The surface addressed here is a stretch of helix where acidic side chains alternate with methionines. A binder has to answer a dense patch of negative charge while also covering greasy, flexible side chains that offer no charge to pair with. The target is the N-terminal domain of a PadR-type transcription regulator from Candidatus Solincola, and the binder is a nanobody. Every structure and every outcome below is the output of a prediction model, and no experiment has confirmed any of them.

The target sequence is: MPHGFGADWAQGRGVLKRLLGPAILLLLAEKPQHGYELMGKLKEMGVTQGRDPSVLYRFLRYLERSGMAESTLDDSGSGPARKVYNLTPDGMDMLDMWAANLEEFSSLLEQFKKRYQNLEGEKE

The starting nanobody sequence is: QVQLVESGGGLVQAGGSLRLSCAASRRIFIGRPMAWFRQAPGKEREFVAKIRARTRTTTYGDSVKGRFTISRDNAEYLVYLQMDSLKPEDTAVYYCAARGPPFGRSELEKYGYWGQGTQVTVSS

A model of the two together, with the target as the first chain:
Amino acid sequence: MPHGFGADWAQGRGVLKRLLGPAILLLLAEKPQHGYELMGKLKEMGVTQGRDPSVLYRFLRYLERSGMAESTLDDSGSGPARKVYNLTPDGMDMLDMWAANLEEFSSLLEQFKKRYQNLEGEKE
Amino acid sequence: QVQLVESGGGLVQAGGSLRLSCAASRRIFIGRPMAWFRQAPGKEREFVAKIRARTRTTTYGDSVKGRFTISRDNAEYLVYLQMDSLKPEDTAVYYCAARGPPFGRSELEKYGYWGQGTQVTVSS
């Protein structure tokens, strides 16, 4: 059997999970912020899809190692020091590439919805 | 399958001008920084110019600054290199490149898609 048709496909999932990375890039482009702030905003956007915070922090580490994000320690609060992340110019390039691809996907998605709606229009 | 194709190279006298073109597939071009590199016989490949997709911000190598101009046509997926005040030391194979995923630390290592090159020969 061909790969690619697992539990996510059978449940209509997978599209929104692919948006987590671009959403993180977007939020960091809007302002520098802590990982816990990002997690809250990502949940509000609906892109976490039940995944735990370890996925976010693994991606932030990847962004740092690849030069797309950088961090500084913020120890101004009463708790332990926490990293504040911001997007580098390389990170902005990655976000720009995703934004262009998502615009194309949005056009395809609109076409899909229109043709699907036409099926309902053919019923009584 | 050829994803980047340079053209416009040739023989030109010192002090003359030449315009290089690079045609890219849509998928490679959209949202990506594009660049020109060159390689003279017996030398390492050298950065010439780059242009970002969204901002169109340009960066030039020191040896060509003020003489070369990079530009892009986002509607036609074209990148140009206008070369003025050409010198014999500009003789090289010129390569079009597109930004890939960030790896490595040098500017050269950040480009994942390359054309076959076009020869520019500047006679004295």

Numbering runs sequentially along each chain. On the target, the acidic residues are chiefly Asp90, Asp93, Asp96, Glu103 and Glu104, and the methionines Met68, Met94 and Met97 lie among them. In the modelled starting complex, the binder's Arg52 and Arg54 in CDR2 form salt bridges with Asp93 and Asp96. Arg99 and Lys110 in CDR3 pair with Asp90, and Arg99 also reaches Asp93. In CDR1, Ile30 rests on Ala100, Arg32 on Met97 and Pro33 on Asp93. Pro102 in CDR3 covers Met68.

Each variant is compared with the parent sequence, meaning the best design up to that point.

## Variant 1: Pro33 to Val, Phe103 to Tyr, Lys110 to Arg

With Pro33 to Val in CDR1 and Phe103 to Tyr and Lys110 to Arg in CDR3, the variant is expected to be a stronger binder than the parent sequence. Val33 keeps the contact with target Asp93. Phe103 has no lasting contact, whereas Tyr103 lies against Met68 and Met94. Arg110 keeps the salt bridge of Lys110 with Asp90, and its side chain adds a hydrogen bond to the backbone of Ser66. The added contacts in CDR3 probably contribute, though the three edits are not separated. All three are carried forward.

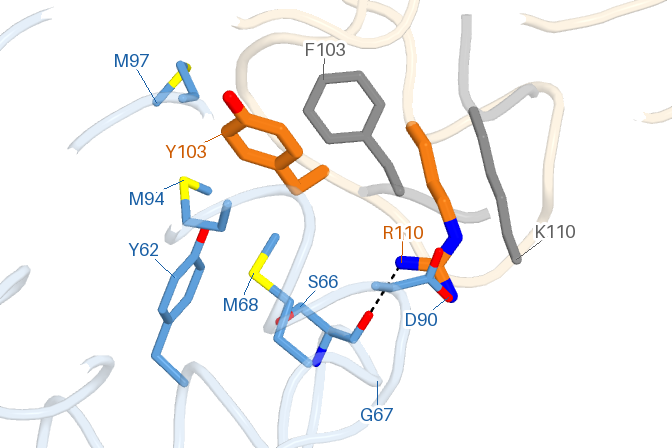
Phe103 to Tyr and Lys110 to Arg in the binder, old side chains gray and new ones orange, with target residues including Ser66, Met68, Asp90 and Met94 in blue. Only one of the repeated predictions is pictured each time, with dashes for its possible hydrogen bonds; only those that persist from model to model count as bonds in the text.

## Variant 2: Arg26 to Tyr, Gly31 to Ile, Gly104 to Gln

Combining Arg26 to Tyr and Gly31 to Ile in CDR1 with Gly104 to Gln in CDR3 is expected to reduce affinity greatly. In the parent sequence, Arg26 forms a salt bridge with target Glu104, Gly31 lightly touches the helix around Met97, and Gly104 grazes Ser66. The model does not place this variant reliably, so its new contacts cannot be read. Tyr26 has no positive charge to offer Glu104, which may be part of the loss. The parent sequence is unchanged.

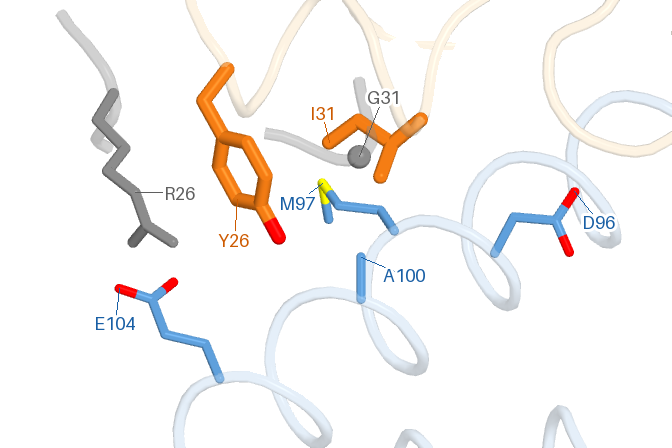
Arg26 to Tyr and Gly31 to Ile in the binder, shown with target residues Asp96, Met97, Ala100 and Glu104.

## Variant 3: Gly31 to Ala, Pro102 to Leu, Tyr103 to Glu

Gly31 to Ala in CDR1, together with Pro102 to Leu and Tyr103 to Glu in CDR3, is computed to be strongly unfavorable. Before the edits, Tyr103 covers target Met68 and Met94, while Pro102 makes only a slight contact with Tyr62. No dependable placement emerges afterwards. A plausible reason is that Glu103 brings a negative charge to a spot lined by methionines on an already acidic surface. The parent sequence remains the reference.

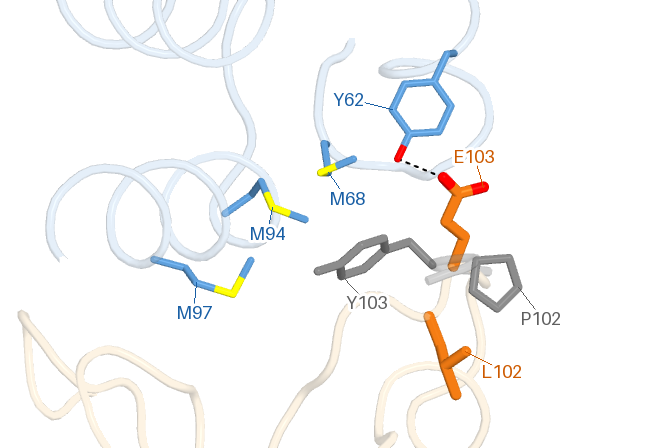
Pro102 to Leu and Tyr103 to Glu in the binder, shown with target residues Tyr62, Met68, Met94 and Met97.

## Variant 4: Val33 to Pro, Pro102 to Asp, Tyr103 to Arg

The edits Val33 to Pro in CDR1 and Pro102 to Asp and Tyr103 to Arg in CDR3 give a variant that is inferior by the score. Pro33 still meets target Asp93 and also reaches Met97. Asp102 shifts its faint contact from Tyr62 to Met68, and Arg103 loses the tyrosine's hold on Met68 and Met94. Elsewhere, Arg99 gives up its salt bridge with Asp90. The lost cover over the methionines may matter, since a charged side chain suits them less well than an aromatic one. None of these edits is kept.

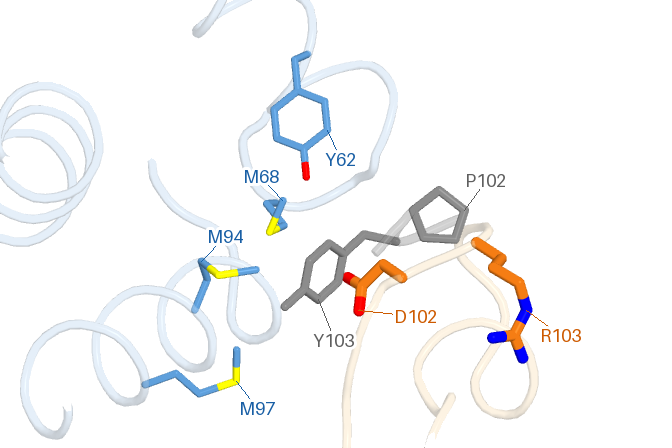
Pro102 to Asp and Tyr103 to Arg in the binder, shown with target residues Tyr62, Met68, Met94 and Met97.

## Variant 5: Gly31 to Met, Arg32 to Val, Tyr103 to Phe

When Gly31 to Met and Arg32 to Val in CDR1 are joined by Tyr103 to Phe in CDR3, the result is expected to hurt binding severely. In the parent sequence, Arg32 lies against target Met97 and Tyr103 against Met68 and Met94. The variant has no trustworthy pose. Phe103 differs from tyrosine only by a hydroxyl group, so the larger changes in CDR1 could be responsible, but the combination cannot settle this. The parent sequence stands.

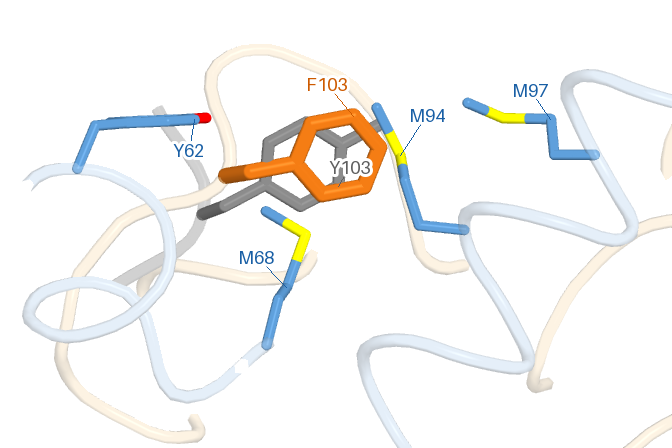
Tyr103 to Phe in the binder, shown with target residues Tyr62, Met68, Met94 and Met97.

## Variant 6: Gly31 to Ala, Gly104 to Phe

Taken together, Gly31 to Ala in CDR1 and Gly104 to Phe in CDR3 are expected to yield a weaker binder. Ala31 keeps the same light contact with target Asp93, Asp96, Met97 and Ala100, and Phe104 still only brushes Ser66. Arg52 even gains a salt bridge with Asp90. The contacts therefore do not explain the decline. The parent sequence is retained.

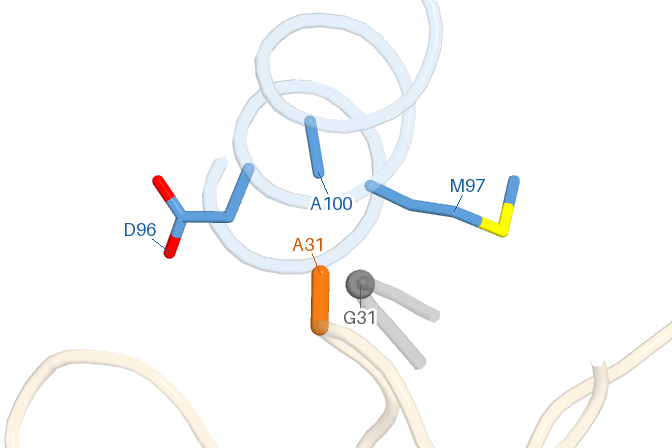
Gly31 to Ala in the binder, shown with target residues Asp96, Met97 and Ala100.

## Variant 7: Arg54 to Ser, Arg99 to Lys

Changing Arg54 to Ser in CDR2 and Arg99 to Lys in CDR3 is computed to be unfavorable. Lys99 preserves the salt bridges with target Asp90 and Asp93. Ser54 is short and uncharged, and it loses the salt bridge with Asp96, leaving a glancing touch. Arg52 also loses its close contact with Asp93. The missing charge pair at Asp96 is the likelier cause, although the two edits are not tested apart. Neither is carried forward.

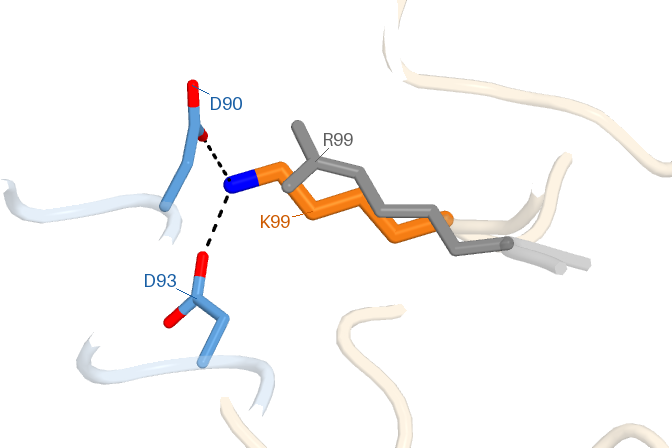
Arg99 to Lys in the binder, shown with target residues Asp90 and Asp93.

## Variant 8: Arg26 to Thr, Tyr103 to His, Arg105 to Phe

For Arg26 to Thr in CDR1 with Tyr103 to His and Arg105 to Phe in CDR3, a much lower affinity is expected. The parent sequence pairs Arg26 with target Glu104, sets Tyr103 over Met68 and Met94, and rests Arg105 against Arg65. The altered complex is too uncertain to show what replaces these contacts. Thr26 cannot supply the charge that Glu104 attracts, which may account for some of the loss. The parent sequence does not change.

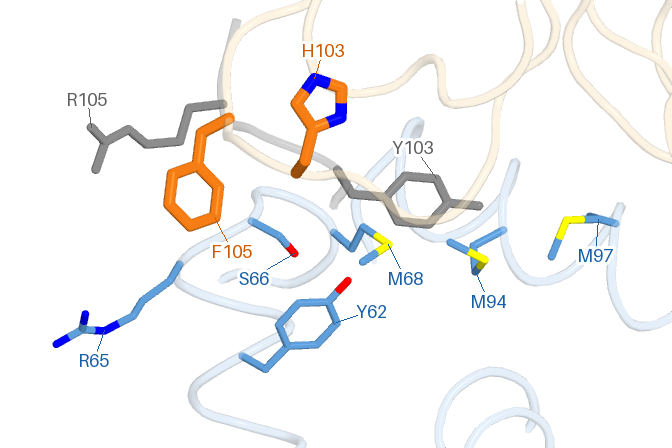
Tyr103 to His and Arg105 to Phe in the binder, shown with target residues including Tyr62, Arg65, Met68 and Met94.

## Variant 9: Ile30 to Arg, Gly100 to Ser

The pair Ile30 to Arg in CDR1 and Gly100 to Ser in CDR3 is expected to enhance affinity. Ile30 only skims target Met97, Ala100 and Asn101, while Arg30 forms salt bridges with Glu103 and Glu104. Residue 100 has no lasting target contact as either glycine or serine. Around them, Arg52 gains a salt bridge with Asp90, Pro101 settles on Met97, and the backbone of Tyr103 hydrogen-bonds to Tyr62. A positive charge facing two glutamates is a reasonable explanation, but Ser100 is not tested separately. Both edits enter the parent sequence.

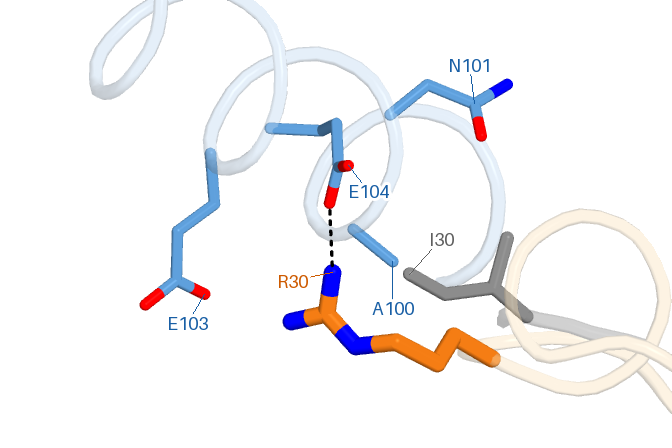
Ile30 to Arg in the binder, shown with target residues Ala100, Asn101, Glu103 and Glu104.

## Variant 10: Val33 to Pro, Arg110 to Lys

Val33 to Pro in CDR1 and Arg110 to Lys in CDR3 make a variant that is far inferior by the score. Pro33 keeps its contact with target Asp93, and Lys110 keeps the salt bridge with Asp90. However, Lys110 loses the hydrogen bond to the Ser66 backbone and the contact with Met68. Arg52 no longer pairs with Asp90, and Tyr103 loses both its backbone bond to Tyr62 and its cover of Met94, while Pro101 gains Met94. The wider loss of contacts fits the result, but its origin is not isolated. The parent sequence is kept.

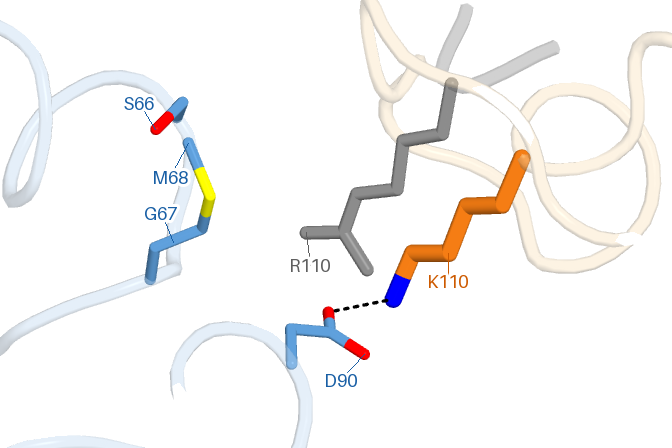
Arg110 to Lys in the binder, shown with target residues Ser66, Gly67, Met68 and Asp90.

## Variant 11: Arg30 to Phe, Arg32 to Tyr

Replacing two CDR1 arginines, Arg30 to Phe and Arg32 to Tyr, is expected to hurt binding greatly. Arg30 forms salt bridges with target Glu103 and Glu104, and Arg32 lies along Met97. The model offers no firm arrangement for the aromatic replacements. Removing positive charge beside the two glutamates is a likely contributor, though the separate effect of Tyr32 is unknown. The parent sequence carries on unaltered.

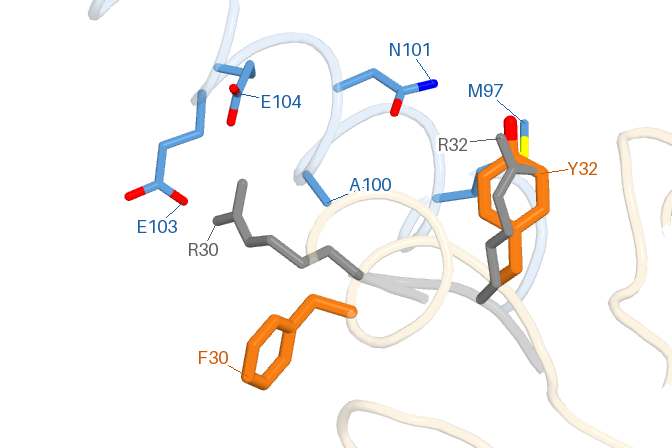
Arg30 to Phe and Arg32 to Tyr, with the variant laid onto the earlier design's pose, near target residues Met97, Ala100, Glu103 and Glu104.

## Variant 12: Arg52 to Tyr, Arg110 to Asn

Arg52 to Tyr in CDR2 and Arg110 to Asn in CDR3 together are computed to be highly unfavorable. In the parent sequence, both arginines form salt bridges with target Asp90. Arg52 also pairs with Asp93, and the Arg110 side chain bonds to the Ser66 backbone. The contacts of the variant cannot be judged with any confidence. Two positive charges disappear opposite the aspartates, which probably weakens the attraction. Both arginines stay.

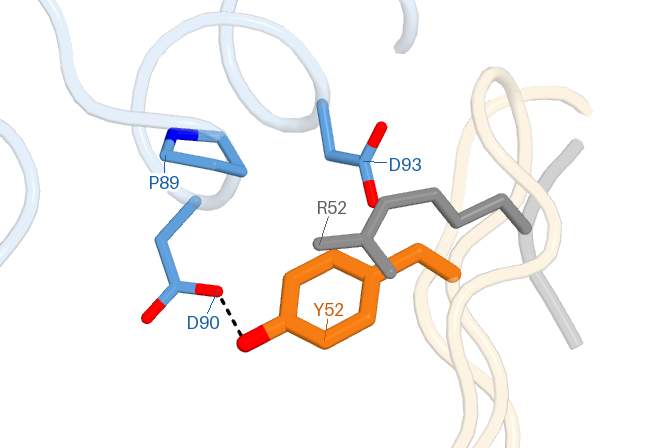
Arg52 to Tyr in the binder, shown with target residues Pro89, Asp90 and Asp93.

## Variant 13: Arg54 to Leu, Arg110 to Lys, Gly112 to Arg

With Arg54 to Leu in CDR2 and Arg110 to Lys and Gly112 to Arg in CDR3, the variant is expected to be a much weaker binder. Arg54 pairs with target Asp96 in the parent sequence, Arg110 engages Ser66, Met68 and Asp90, and Gly112 has no steady contact. The new pose is unreliable. Leu54 cannot form a salt bridge with Asp96, a plausible source of part of the loss. The parent sequence is not replaced.

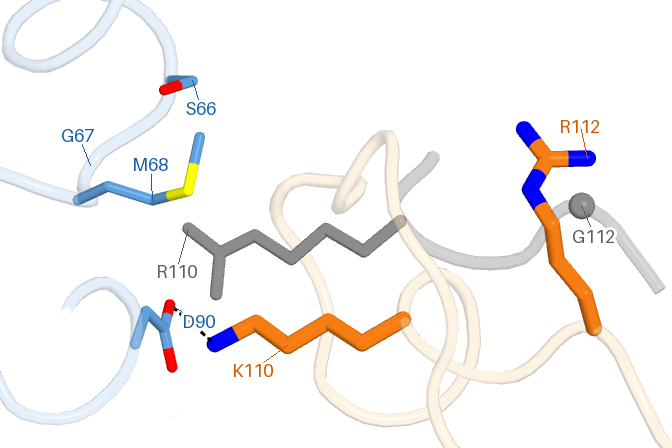
Arg110 to Lys and Gly112 to Arg in the binder, shown with target residues Ser66, Gly67, Met68 and Asp90.

## Variant 14: Arg99 to Phe, Arg110 to Lys

Two CDR3 edits, Arg99 to Phe and Arg110 to Lys, are expected to leave affinity about the same. Arg99 gives up its salt bridges with target Asp90 and Asp93, but Phe99 covers Asp93, Met94 and Met97. Lys110 keeps its pairing with Asp90 and loses the bond to the Ser66 backbone. Tyr103 lets go of Tyr62, Met68 and Met94. Pro102 takes over Met68 and a backbone hydrogen bond to Tyr62, and Pro101 takes over Met94. Aromatic cover of the methionines may offset the lost charge pairs. With no gain, the parent sequence is retained.

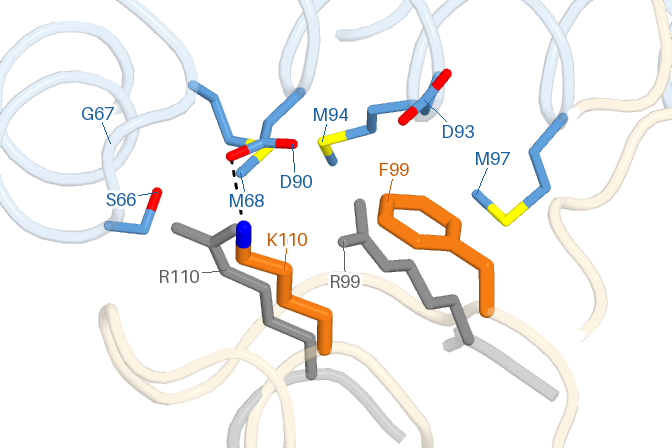
Arg99 to Phe and Arg110 to Lys in the binder, shown with target residues including Ser66, Asp90, Asp93, Met94 and Met97.

## Variant 15: Arg30 to Glu, Tyr103 to Asn

Arg30 to Glu in CDR1 and Tyr103 to Asn in CDR3 are together expected to reduce affinity sharply. Glu30 swaps the salt bridges with target Glu103 and Glu104 for a faint touch on Ala100. Asn103 has no lasting contact in place of the tyrosine's hold on Tyr62, Met68 and Met94. Arg26 also loses Glu104, while Arg105 and Arg110 lose their side-chain bonds to the backbones of Glu64 and Ser66. Repulsion between Glu30 and the target's glutamates is a likely factor. Neither edit is adopted.

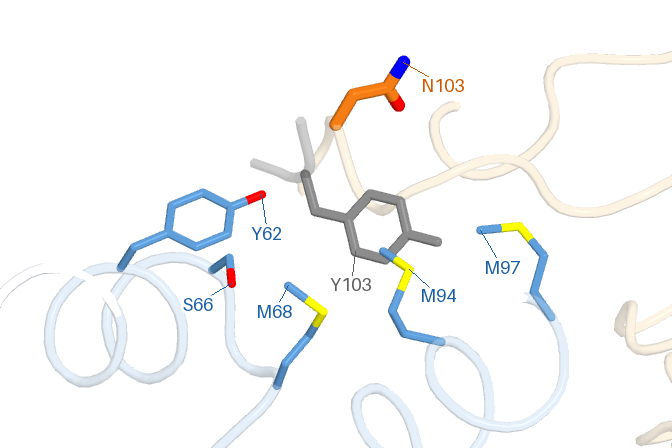
Tyr103 to Asn in the binder, shown with target residues Tyr62, Ser66, Met68, Met94 and Met97.

## Variant 16: Arg30 to Lys, Gly31 to Ser, Arg99 to Ser

The set Arg30 to Lys and Gly31 to Ser in CDR1 with Arg99 to Ser in CDR3 is far inferior by the score. The parent sequence has Arg30 paired with target Glu103 and Glu104, a backbone-to-backbone hydrogen bond between Gly31 and Met97, and Arg99 paired with Asp90 and Asp93. No solid pose shows what survives. Lys30 keeps its positive charge, so charge at that position alone does not explain the drop, and the cause stays open. The parent sequence holds.

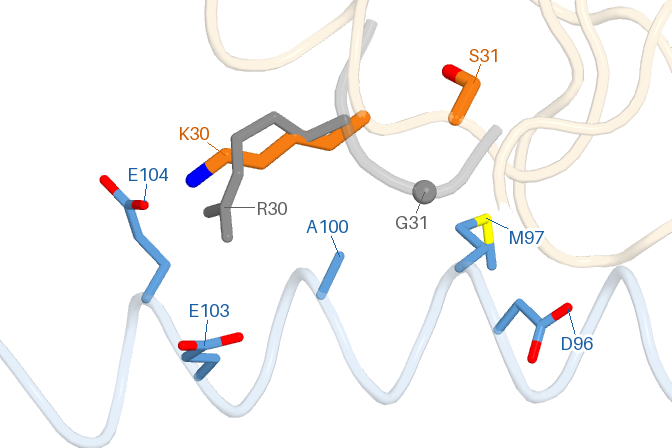
Arg30 to Lys and Gly31 to Ser, with the variant laid onto the earlier design's pose, near target residues Asp96, Met97, Glu103 and Glu104.

## Variant 17: Val33 to Pro, Arg54 to Leu

Joining Val33 to Pro in CDR1 with Arg54 to Leu in CDR2 is expected to hurt binding badly. Val33 touches target Asp93 in the parent sequence, and Arg54 forms a salt bridge with Asp96. The modelled complex is again too uncertain to interpret. The loss of positive charge opposite Asp96 is a plausible reason, with any share due to Pro33 unresolved. The parent sequence is unchanged.

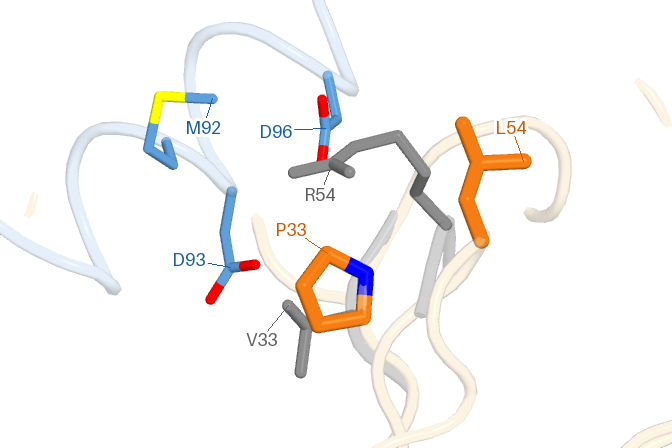
Val33 to Pro and Arg54 to Leu, with the variant laid onto the earlier design's pose, near target residues Met92, Asp93 and Asp96.

## The best design

The best design is the parent sequence set by variant 9. It carries Ile30 to Arg, Pro33 to Val, Gly100 to Ser, Phe103 to Tyr and Lys110 to Arg. It is expected to be a far stronger binder than the starting nanobody, and its interface is modelled with moderate confidence.

The best design's sequence is: QVQLVESGGGLVQAGGSLRLSCAASRRIFRGRVMAWFRQAPGKEREFVAKIRARTRTTTYGDSVKGRFTISRDNAEYLVYLQMDSLKPEDTAVYYCAARSPPYGRSELERYGYWGQGTQVTVSS

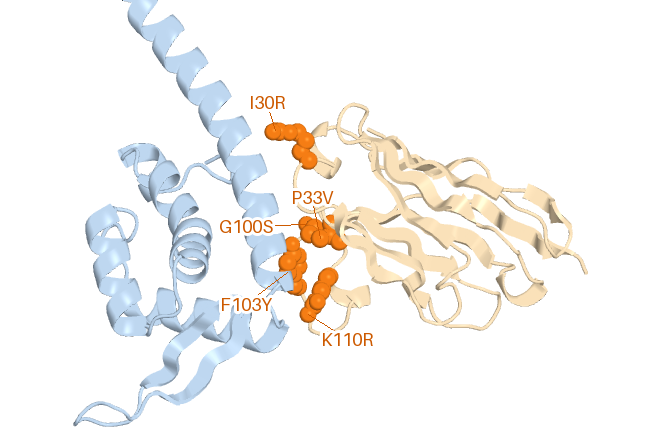
The whole complex, target pale blue and binder pale orange, with the side chains that differ from the start shown as orange spheres.

## What this target wants from a binder

The predictions favor positive side chains spread along the acidic helix. Arg26 and Arg30 face Glu104, with Arg30 also reaching Glu103; Arg52 faces Asp90 and Asp93, and Arg54 faces Asp96. Every variant that replaces one of these arginines scores lower, though always alongside another edit. At position 110 a positive charge facing Asp90 is favored. Arginine adds a bond to the Ser66 backbone, yet lysine is tolerated when Phe99 is present. Position 99 is more flexible: arginine pairs with the aspartates, and phenylalanine can cover the methionines instead.

Tyrosine is the favored choice at position 103, over Met68 and Met94. Glutamate, arginine, histidine, asparagine and phenylalanine all appear there in weaker-scoring variants, never alone. Glycine at position 31, close to Met97, is also best left in place, since alanine, serine, isoleucine and methionine all accompany losses. Valine is favored over proline at position 33, again without an isolated test.

What to avoid, on these predictions, is negative charge facing the glutamates, uncharged replacements for Arg54, and bulk at Gly31.